# A minibinder against the DUF2947 domain-containing protein of Oleispira

Target, DUF2947 domain-containing protein: MKYLKLEDFDRAWIFRHKDLPLTDELKAAIKPYSEAVSNQLWSQYISQQAGHPSQFGTGDWPARNSAWQEKASWQDAWDSESNAMPELILEHLDWDDNTNVLFFYDSDRVVETSWKVFKQSWKNFLFFDDGPILLGKKRKQAVQFLQSGDFAIGQLPNK

Starting binder: MTPEELRAAVRKMSREQRIQLFEILEHWAARGSRAGRKFVDIVFDAIDDGPGPVTDEEFDAVVSDIISVEEAREVRRAR

No binding was measured for anything described here; every structure and every effect is predicted.

## Trial 1: I to V at position 24, W to M at 28, S to H at 64, D to Q at 65

We would like to know, if possible, whether the variant with these four replacements should be considered a downgrade from the running best, which is the starting binder.

Prediction: Yes, a downgrade. In the running best, I24 and W28 on helix 2 lie against target W13 and F127. On helix 4, S64 rests on target H17 and K18 and hydrogen-bonds to the backbone of K18, while D65 forms a salt bridge with K18. The model finds no dependable placement for the variant, so its new contacts cannot be read. One likely factor is that neutral Q65 cannot keep the salt bridge, but the four replacements are not separated. The starting binder remains the running best.

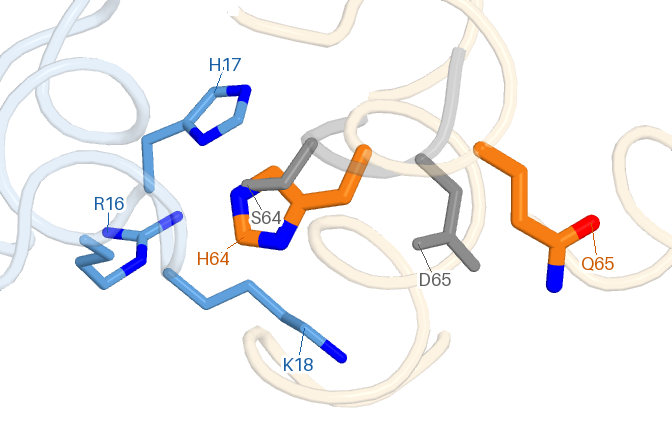
Close-up of S to H at position 64 and D to Q at position 65, with the old side chains gray, the new ones orange and target residues R16, H17 and K18 blue. These views use one predicted model apiece and draw its polar contacts as dashes; the text counts only contacts that most of the models share.

## Trial 2: I to D at position 24, H to F at 27, D to E at 56, D to Y at 65

Hey, these four replacements together: good idea or bad idea for binding?

Prediction: Bad idea; binding drops. I24 sits against target W13, and its helix 2 neighbor H27 against target F128. D56, in a loop, has target E7 nearby, an unfavorable pairing of like charges that E56 would not relieve by charge. D65 again holds target K18 through a salt bridge. The variant has no reliable modelled pose. A charged D24 probably suits the aromatic surface of W13 poorly, though the set does not show which replacement costs most. None is carried forward.

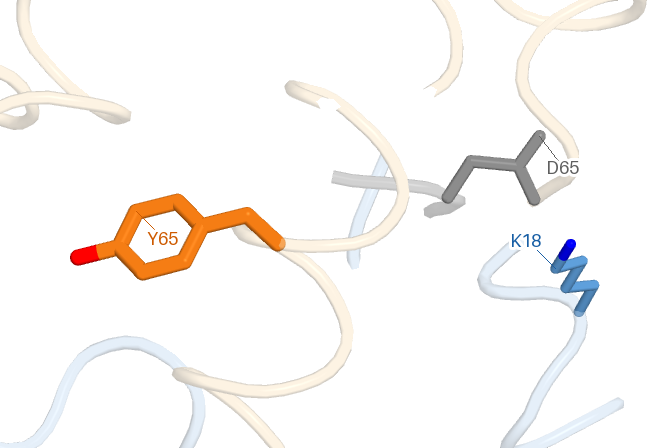
Close-up of D to Y at position 65, with the variant laid onto the earlier design's pose and target residue K18 drawn.

## Trial 3: D to G at position 41, A to V at 72

Tell me whether this pair of replacements leaves the binder binding the target better or worse than the running best.

Prediction: Better. Position 41, on helix 3, has no steady contact with the target before or after. Position 72, on helix 5, lies against target W78 and F127 in both versions. V72 offers these aromatic residues a larger nonpolar side chain than A72, which may help. Nearby, R76 also comes to rest on target D129. The two replacements were made together, so the gain cannot be assigned to either. G41 and V72 both enter the running best.

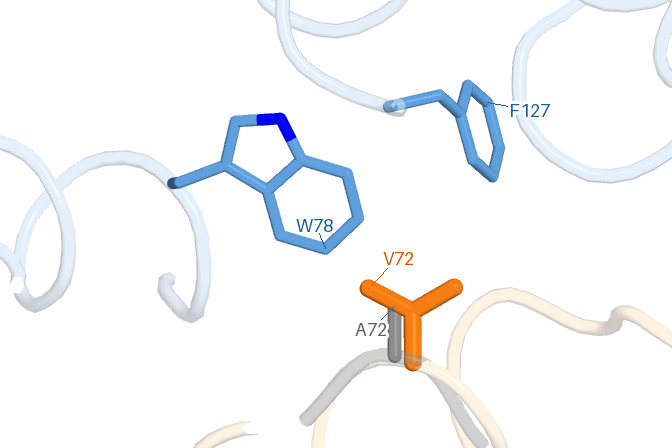
Close-up of A to V at position 72, with target residues W78 and F127 drawn.

## Trial 4: R to K at position 73

Does R to K at position 73 weaken or strengthen binding to the target?

Prediction: Neither; it's about steady. R73, on helix 5, lies against target D79, forms a salt bridge with it and hydrogen-bonds to its backbone. K73 keeps the hydrogen bond and the contact with D79 and adds contact with target W78, but the salt bridge is no longer seen. The new contact may offset the lost one, since K is also positive and has a long side chain. With no clear gain, R73 stays in the running best.

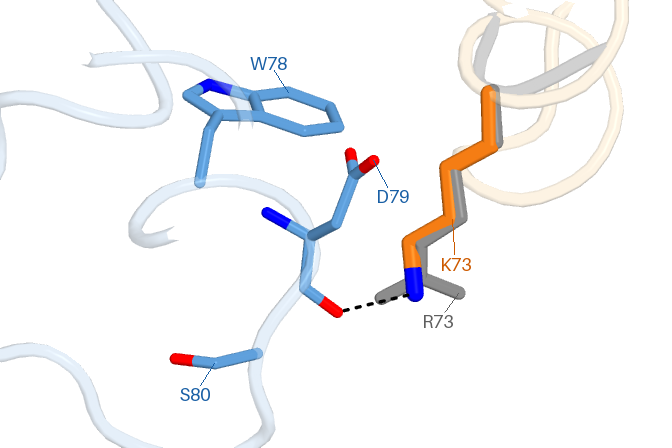
Close-up of R to K at position 73, with target residues W78, D79 and S80 drawn.

## Trial 5: W to F at position 28, G to P at 50, S to D at 64, R to K at 73

We would like to know, if possible, whether the variant with these four replacements should be considered a downgrade from the running best.

Prediction: No, an upgrade. On helix 2, W28 lies against target F127, whereas F28 lies against target W13. Position 50, in a loop, has no steady target contact either way. D64 keeps the contacts S64 had with target H17 and K18, including the hydrogen bond to the backbone of K18. K73 behaves as it did in trial 4. The like-charge closeness of D56 to target E7 disappears, which may help, but so does the salt bridge from D65 to K18. K73 alone was about neutral, so the gain probably needs something else in the set; which part is unknown. All four replacements are carried forward.

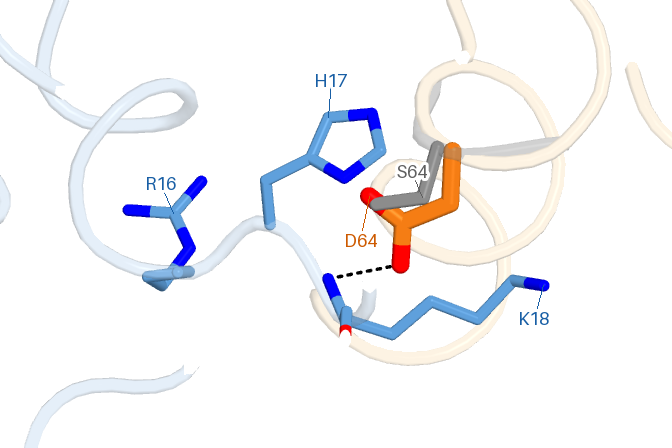
Close-up of S to D at position 64, with target residues R16, H17 and K18 drawn.

## Trial 6: F to D at position 59, S to T at 68

Hey, these two replacements together: good idea or bad idea for binding?

Prediction: Bad idea; binding drops a long way. F59, on helix 4, only grazes target W13 and R16, and S68, in the loop before helix 5, only grazes target H17 and D19. Such light contacts do not by themselves account for so large a loss, and the variant has no trustworthy pose to examine. Trading a large nonpolar side chain for a charged one is the more drastic change, so D59 is the likelier culprit, but that is not isolated. F59 and S68 stay.

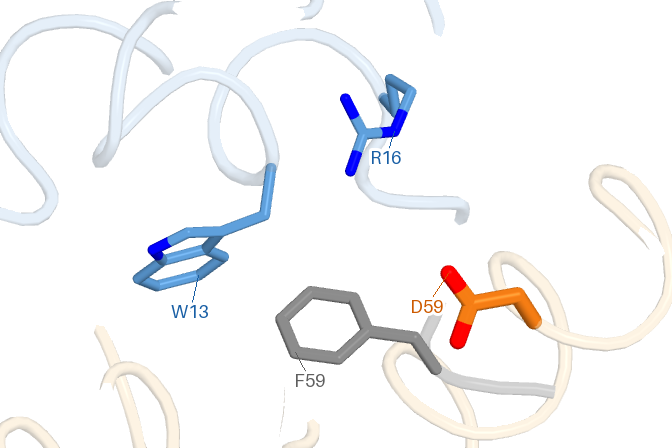
Close-up of F to D at position 59, with the variant laid onto the earlier design's pose and target residues W13 and R16 drawn.

## Trial 7: Q to R at position 20, R to P at 31, V to G at 69, R to Q at 76

Tell me whether these four replacements leave the binder binding the target better or worse than the running best.

Prediction: Much worse. On helix 2, Q20 hydrogen-bonds to the backbone of target D10 and R31 forms a salt bridge with target D130. On helix 5, V69 covers target D19, L20 and W78, and its backbone hydrogen-bonds to D19. R76 touches W74 and Q75, hydrogen-bonds to the backbone of L126 and pairs with D129. The variant's pose is too uncertain to read. Losing two positive charges that face target acids probably hurts, though the shares of the four cannot be told apart. The running best is unchanged.

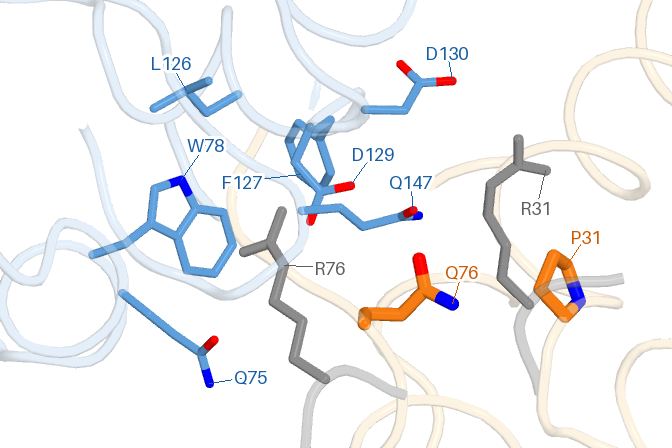
Close-up of R to Q at position 76 and R to P at position 31, with the variant laid onto the earlier design's pose and target residues Q75, W78, L126, F127, D129, D130 and Q147 drawn.

## Trial 8: R to D at position 31

Does R to D at position 31 weaken or strengthen binding to the target?

Prediction: Weakens it, and by a lot. R31, on helix 2, forms a salt bridge with target D130. D31 reverses the charge, so attraction would likely become repulsion. No dependable pose shows what D31 does instead. Here the replacement stands alone, so the loss belongs to it. R31 is kept.

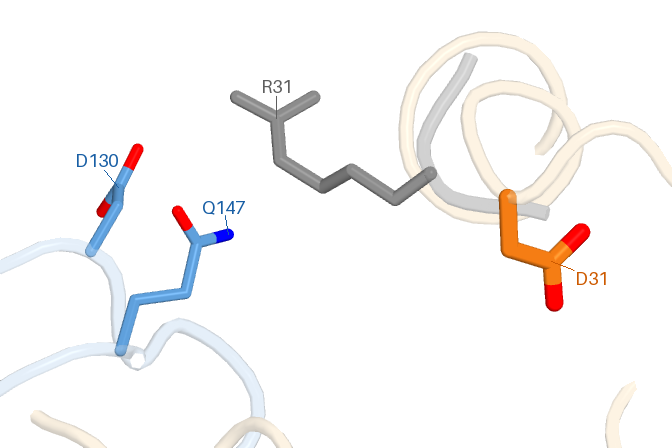
Close-up of R to D at position 31, with the variant laid onto the earlier design's pose and target residues D130 and Q147 drawn.

## Trial 9: R to L at position 79

We would like to know, if possible, whether the R to L variant at position 79 should be considered a downgrade from the running best.

Prediction: Yes, a steep downgrade. R79, the binder's last residue, forms a salt bridge with target D129, lies against target Q147 and hydrogen-bonds to its backbone. L79 is uncharged and nonpolar, so it can offer neither the salt bridge nor the side-chain hydrogen bond, which probably explains the loss. The variant's own pose is unclear. R79 stays.

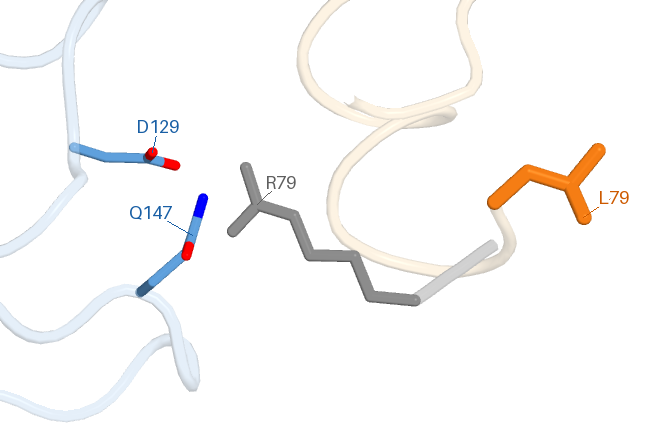
Close-up of R to L at position 79, with the variant laid onto the earlier design's pose and target residues D129 and Q147 drawn.

## Trial 10: D to N at position 64

Hey, D to N at position 64: good idea or bad idea for binding?

Prediction: Good idea; affinity rises by a large margin. On helix 4, D64 and N64 make the same listed contacts: both rest on target H17 and K18 and hydrogen-bond to the backbone of K18. N removes a negative charge while remaining polar and similar in size, but the contacts do not show why that should matter so much. N64 joins the running best.

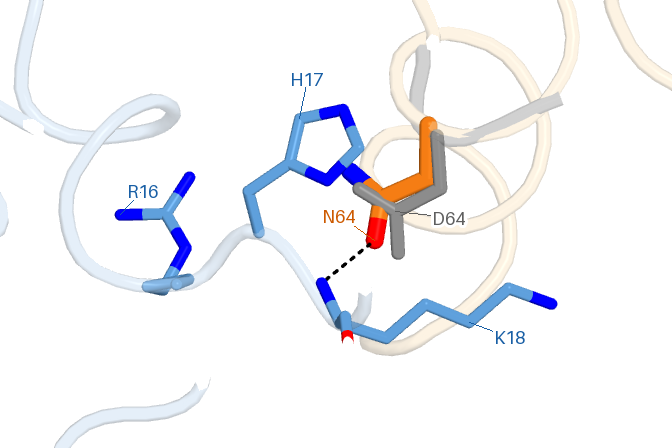
Close-up of D to N at position 64, with target residues R16, H17 and K18 drawn.

## Trial 11: Q to D at position 20, I to V at 24, N to S at 64, V to Y at 69

Tell me whether these four replacements leave the binder binding the target better or worse than the running best.

Prediction: Much worse. V24 still meets target W13, and S64 keeps N64's contacts with H17 and K18. Y69 keeps D19, L20 and W78 but loses F127, while gaining hydrogen bonds to K123 and to the backbones of W78 and S80. D65 regains its salt bridge with K18, yet K73 loses its hydrogen bond to D79. More polar contacts do not bring a better prediction. D20 and E23 both sit near target D10, so like-charge repulsion may contribute. No replacement is isolated, and none is kept.

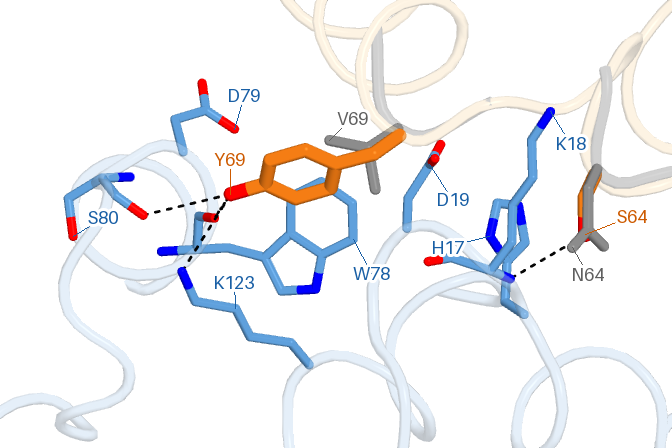
Close-up of V to Y at position 69 and N to S at position 64, with target residues H17, K18, D19, W78, D79, S80 and K123 drawn.

## Trial 12: S to Q at position 68, R to T at 79

Does this pair of replacements weaken or strengthen binding to the target?

Prediction: Weakens it greatly. S68 makes only light contact with target H17 and D19, while R79 holds D129 and Q147. T79 is short and uncharged, so it cannot replace the salt bridge, in keeping with the loss when L79 was tried alone. Any contribution from Q68 is hidden, and the pose is not reliable. S68 and R79 remain.

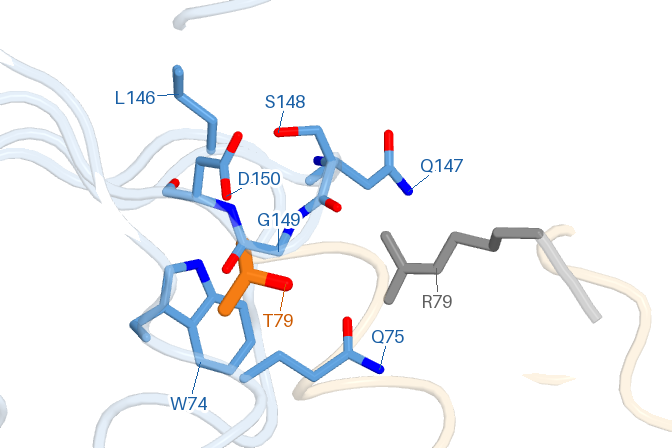
Close-up of R to T at position 79, with the variant laid onto the earlier design's pose and target residues W74, Q75, L146, Q147, S148, G149 and D150 drawn.

## Trial 13: I to E at position 19

We would like to know, if possible, whether the I to E variant at position 19 should be considered a downgrade from the running best.

Prediction: Yes, a severe downgrade. Position 19, on helix 2, has no steady target contact with either residue. Elsewhere, E23 comes near target D10, an unfavorable like-charge pairing, while F59 gains contact with W13. These shifts do not clearly explain the size of the loss. Possibly I19 supports the binder's own fold, where a charge would be unwelcome. I19 stays.

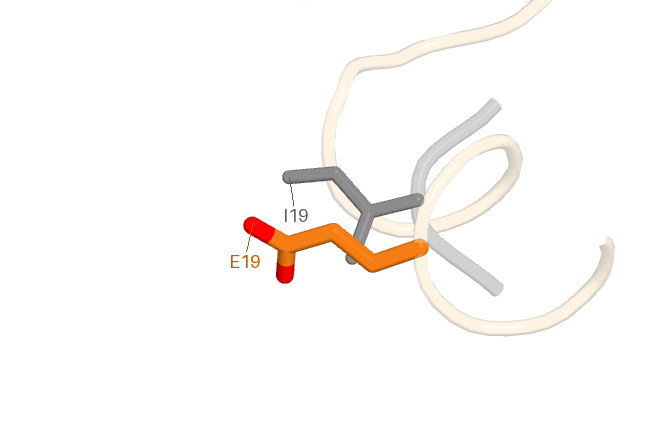
Close-up of I to E at position 19, with no target residue close enough to be drawn.

## Trial 14: R to V at position 76

Hey, R to V at position 76: good idea or bad idea for binding?

Prediction: Bad idea; binding falls sharply. R76, on helix 5, touches target W74, Q75 and D129, hydrogen-bonds to the backbone of L126 and forms a salt bridge with D129. V76 is shorter and uncharged, so it cannot supply the salt bridge or the hydrogen bond, the probable reason for the drop. Its pose is not settled. R76 is retained.

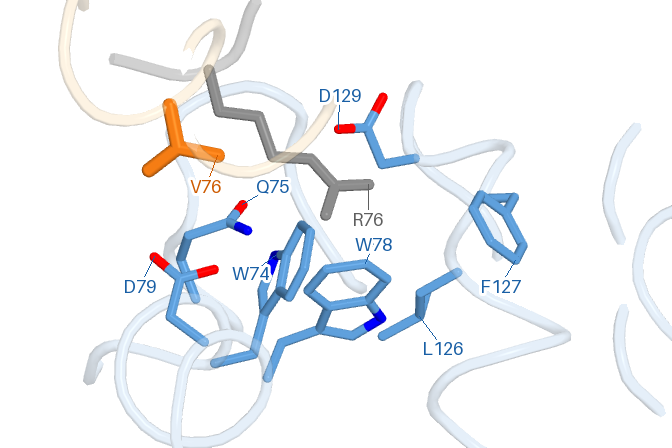
Close-up of R to V at position 76, with target residues W74, Q75, W78, D79, L126, F127 and D129 drawn.

## Trial 15: F to P at position 59, D to E at 60, S to E at 68, V to W at 69

Tell me whether these four replacements leave the binder binding the target better or worse than the running best.

Prediction: Much worse. The whole binder shifts on the target. P59 loses F59's light contact with W13 and R16. E60 keeps D60's salt bridge with R16 and touches W13. E68 still grazes H17 and D19, and W69 keeps D19, L20 and W78 but loses F127. R76 also loses contact with Q75. Placing negative E68 near D19 may be unfavorable, but the four effects cannot be separated. The running best stands.

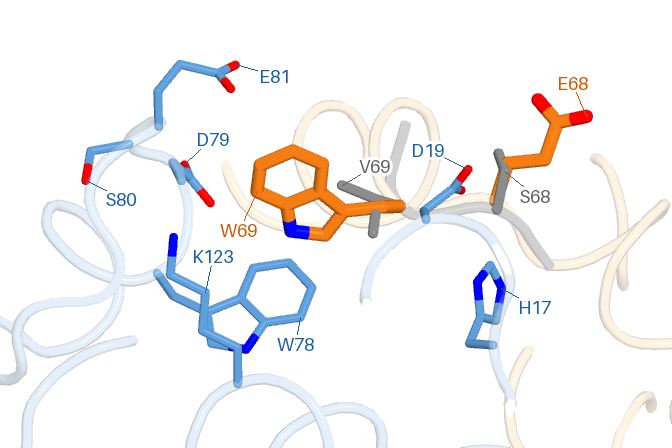
Close-up of V to W at position 69 and S to E at position 68, with target residues H17, D19, W78, D79, S80, E81 and K123 drawn.

## Trial 16: Q to V at position 20, N to D at 64

Does this pair of replacements weaken or strengthen binding to the target?

Prediction: Neither; it's about steady. V20 still grazes target D10 but no longer F9. D64 stays against H17 and K18 but loses the hydrogen bond to the backbone of K18, and E23 moves near D10. These changes look mildly unfavorable, so the contacts do not explain the even result. V20 might offset a cost from D64, but neither was tested alone here. Neither is carried forward.

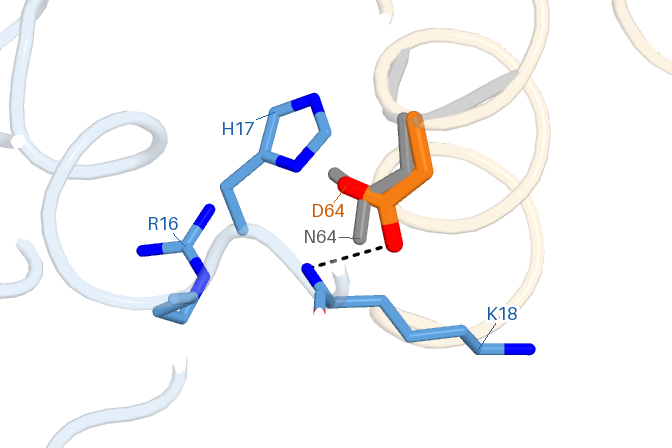
Close-up of N to D at position 64, with target residues R16, H17 and K18 drawn.

## The overall best

The design from trial 10 finishes as the best, predicted to bind far better than the starting binder. It carries F28, G41, P50, N64, V72 and K73.

Final binder: MTPEELRAAVRKMSREQRIQLFEILEHFAARGSRAGRKFVGIVFDAIDDPPGPVTDEEFDAVVNDIISVEEVKEVRRAR

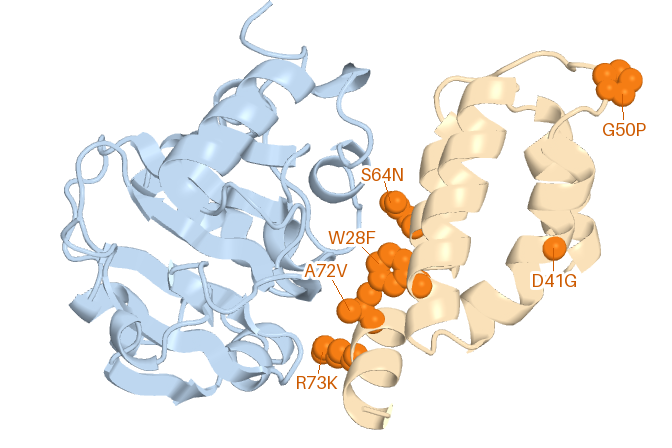
The whole final complex, with the target pale blue, the binder pale orange and the side chains that differ from the start shown as orange spheres.

## What this target wants from a binder

The predictions favor positive side chains facing the target's acids. R31 pairs with D130, while R76 and R79 pair with D129; replacing any of them alone brings a large predicted loss. At position 73, near D79, K and R score about equally.

They also favor nonpolar side chains over the target's aromatic residues: I24, F28, V63 and I67 against W13, and V69 and V72 against W78 and F127. G, Y and W at position 69 all appear in much weaker sets, so V is the safer choice, though none was tested alone. F59 likewise looks worth keeping, as does I19, despite its lack of target contact.

Position 64 suits a small polar residue touching H17 and K18. N is strongly favored over D in one direct comparison, but D together with V20 comes out even, so that preference remains open. D60 offers a useful negative partner for R16.

What to avoid is acid facing acid, especially at position 31, and probably near D10 and D19. Extra contacts alone are no guarantee of a better prediction.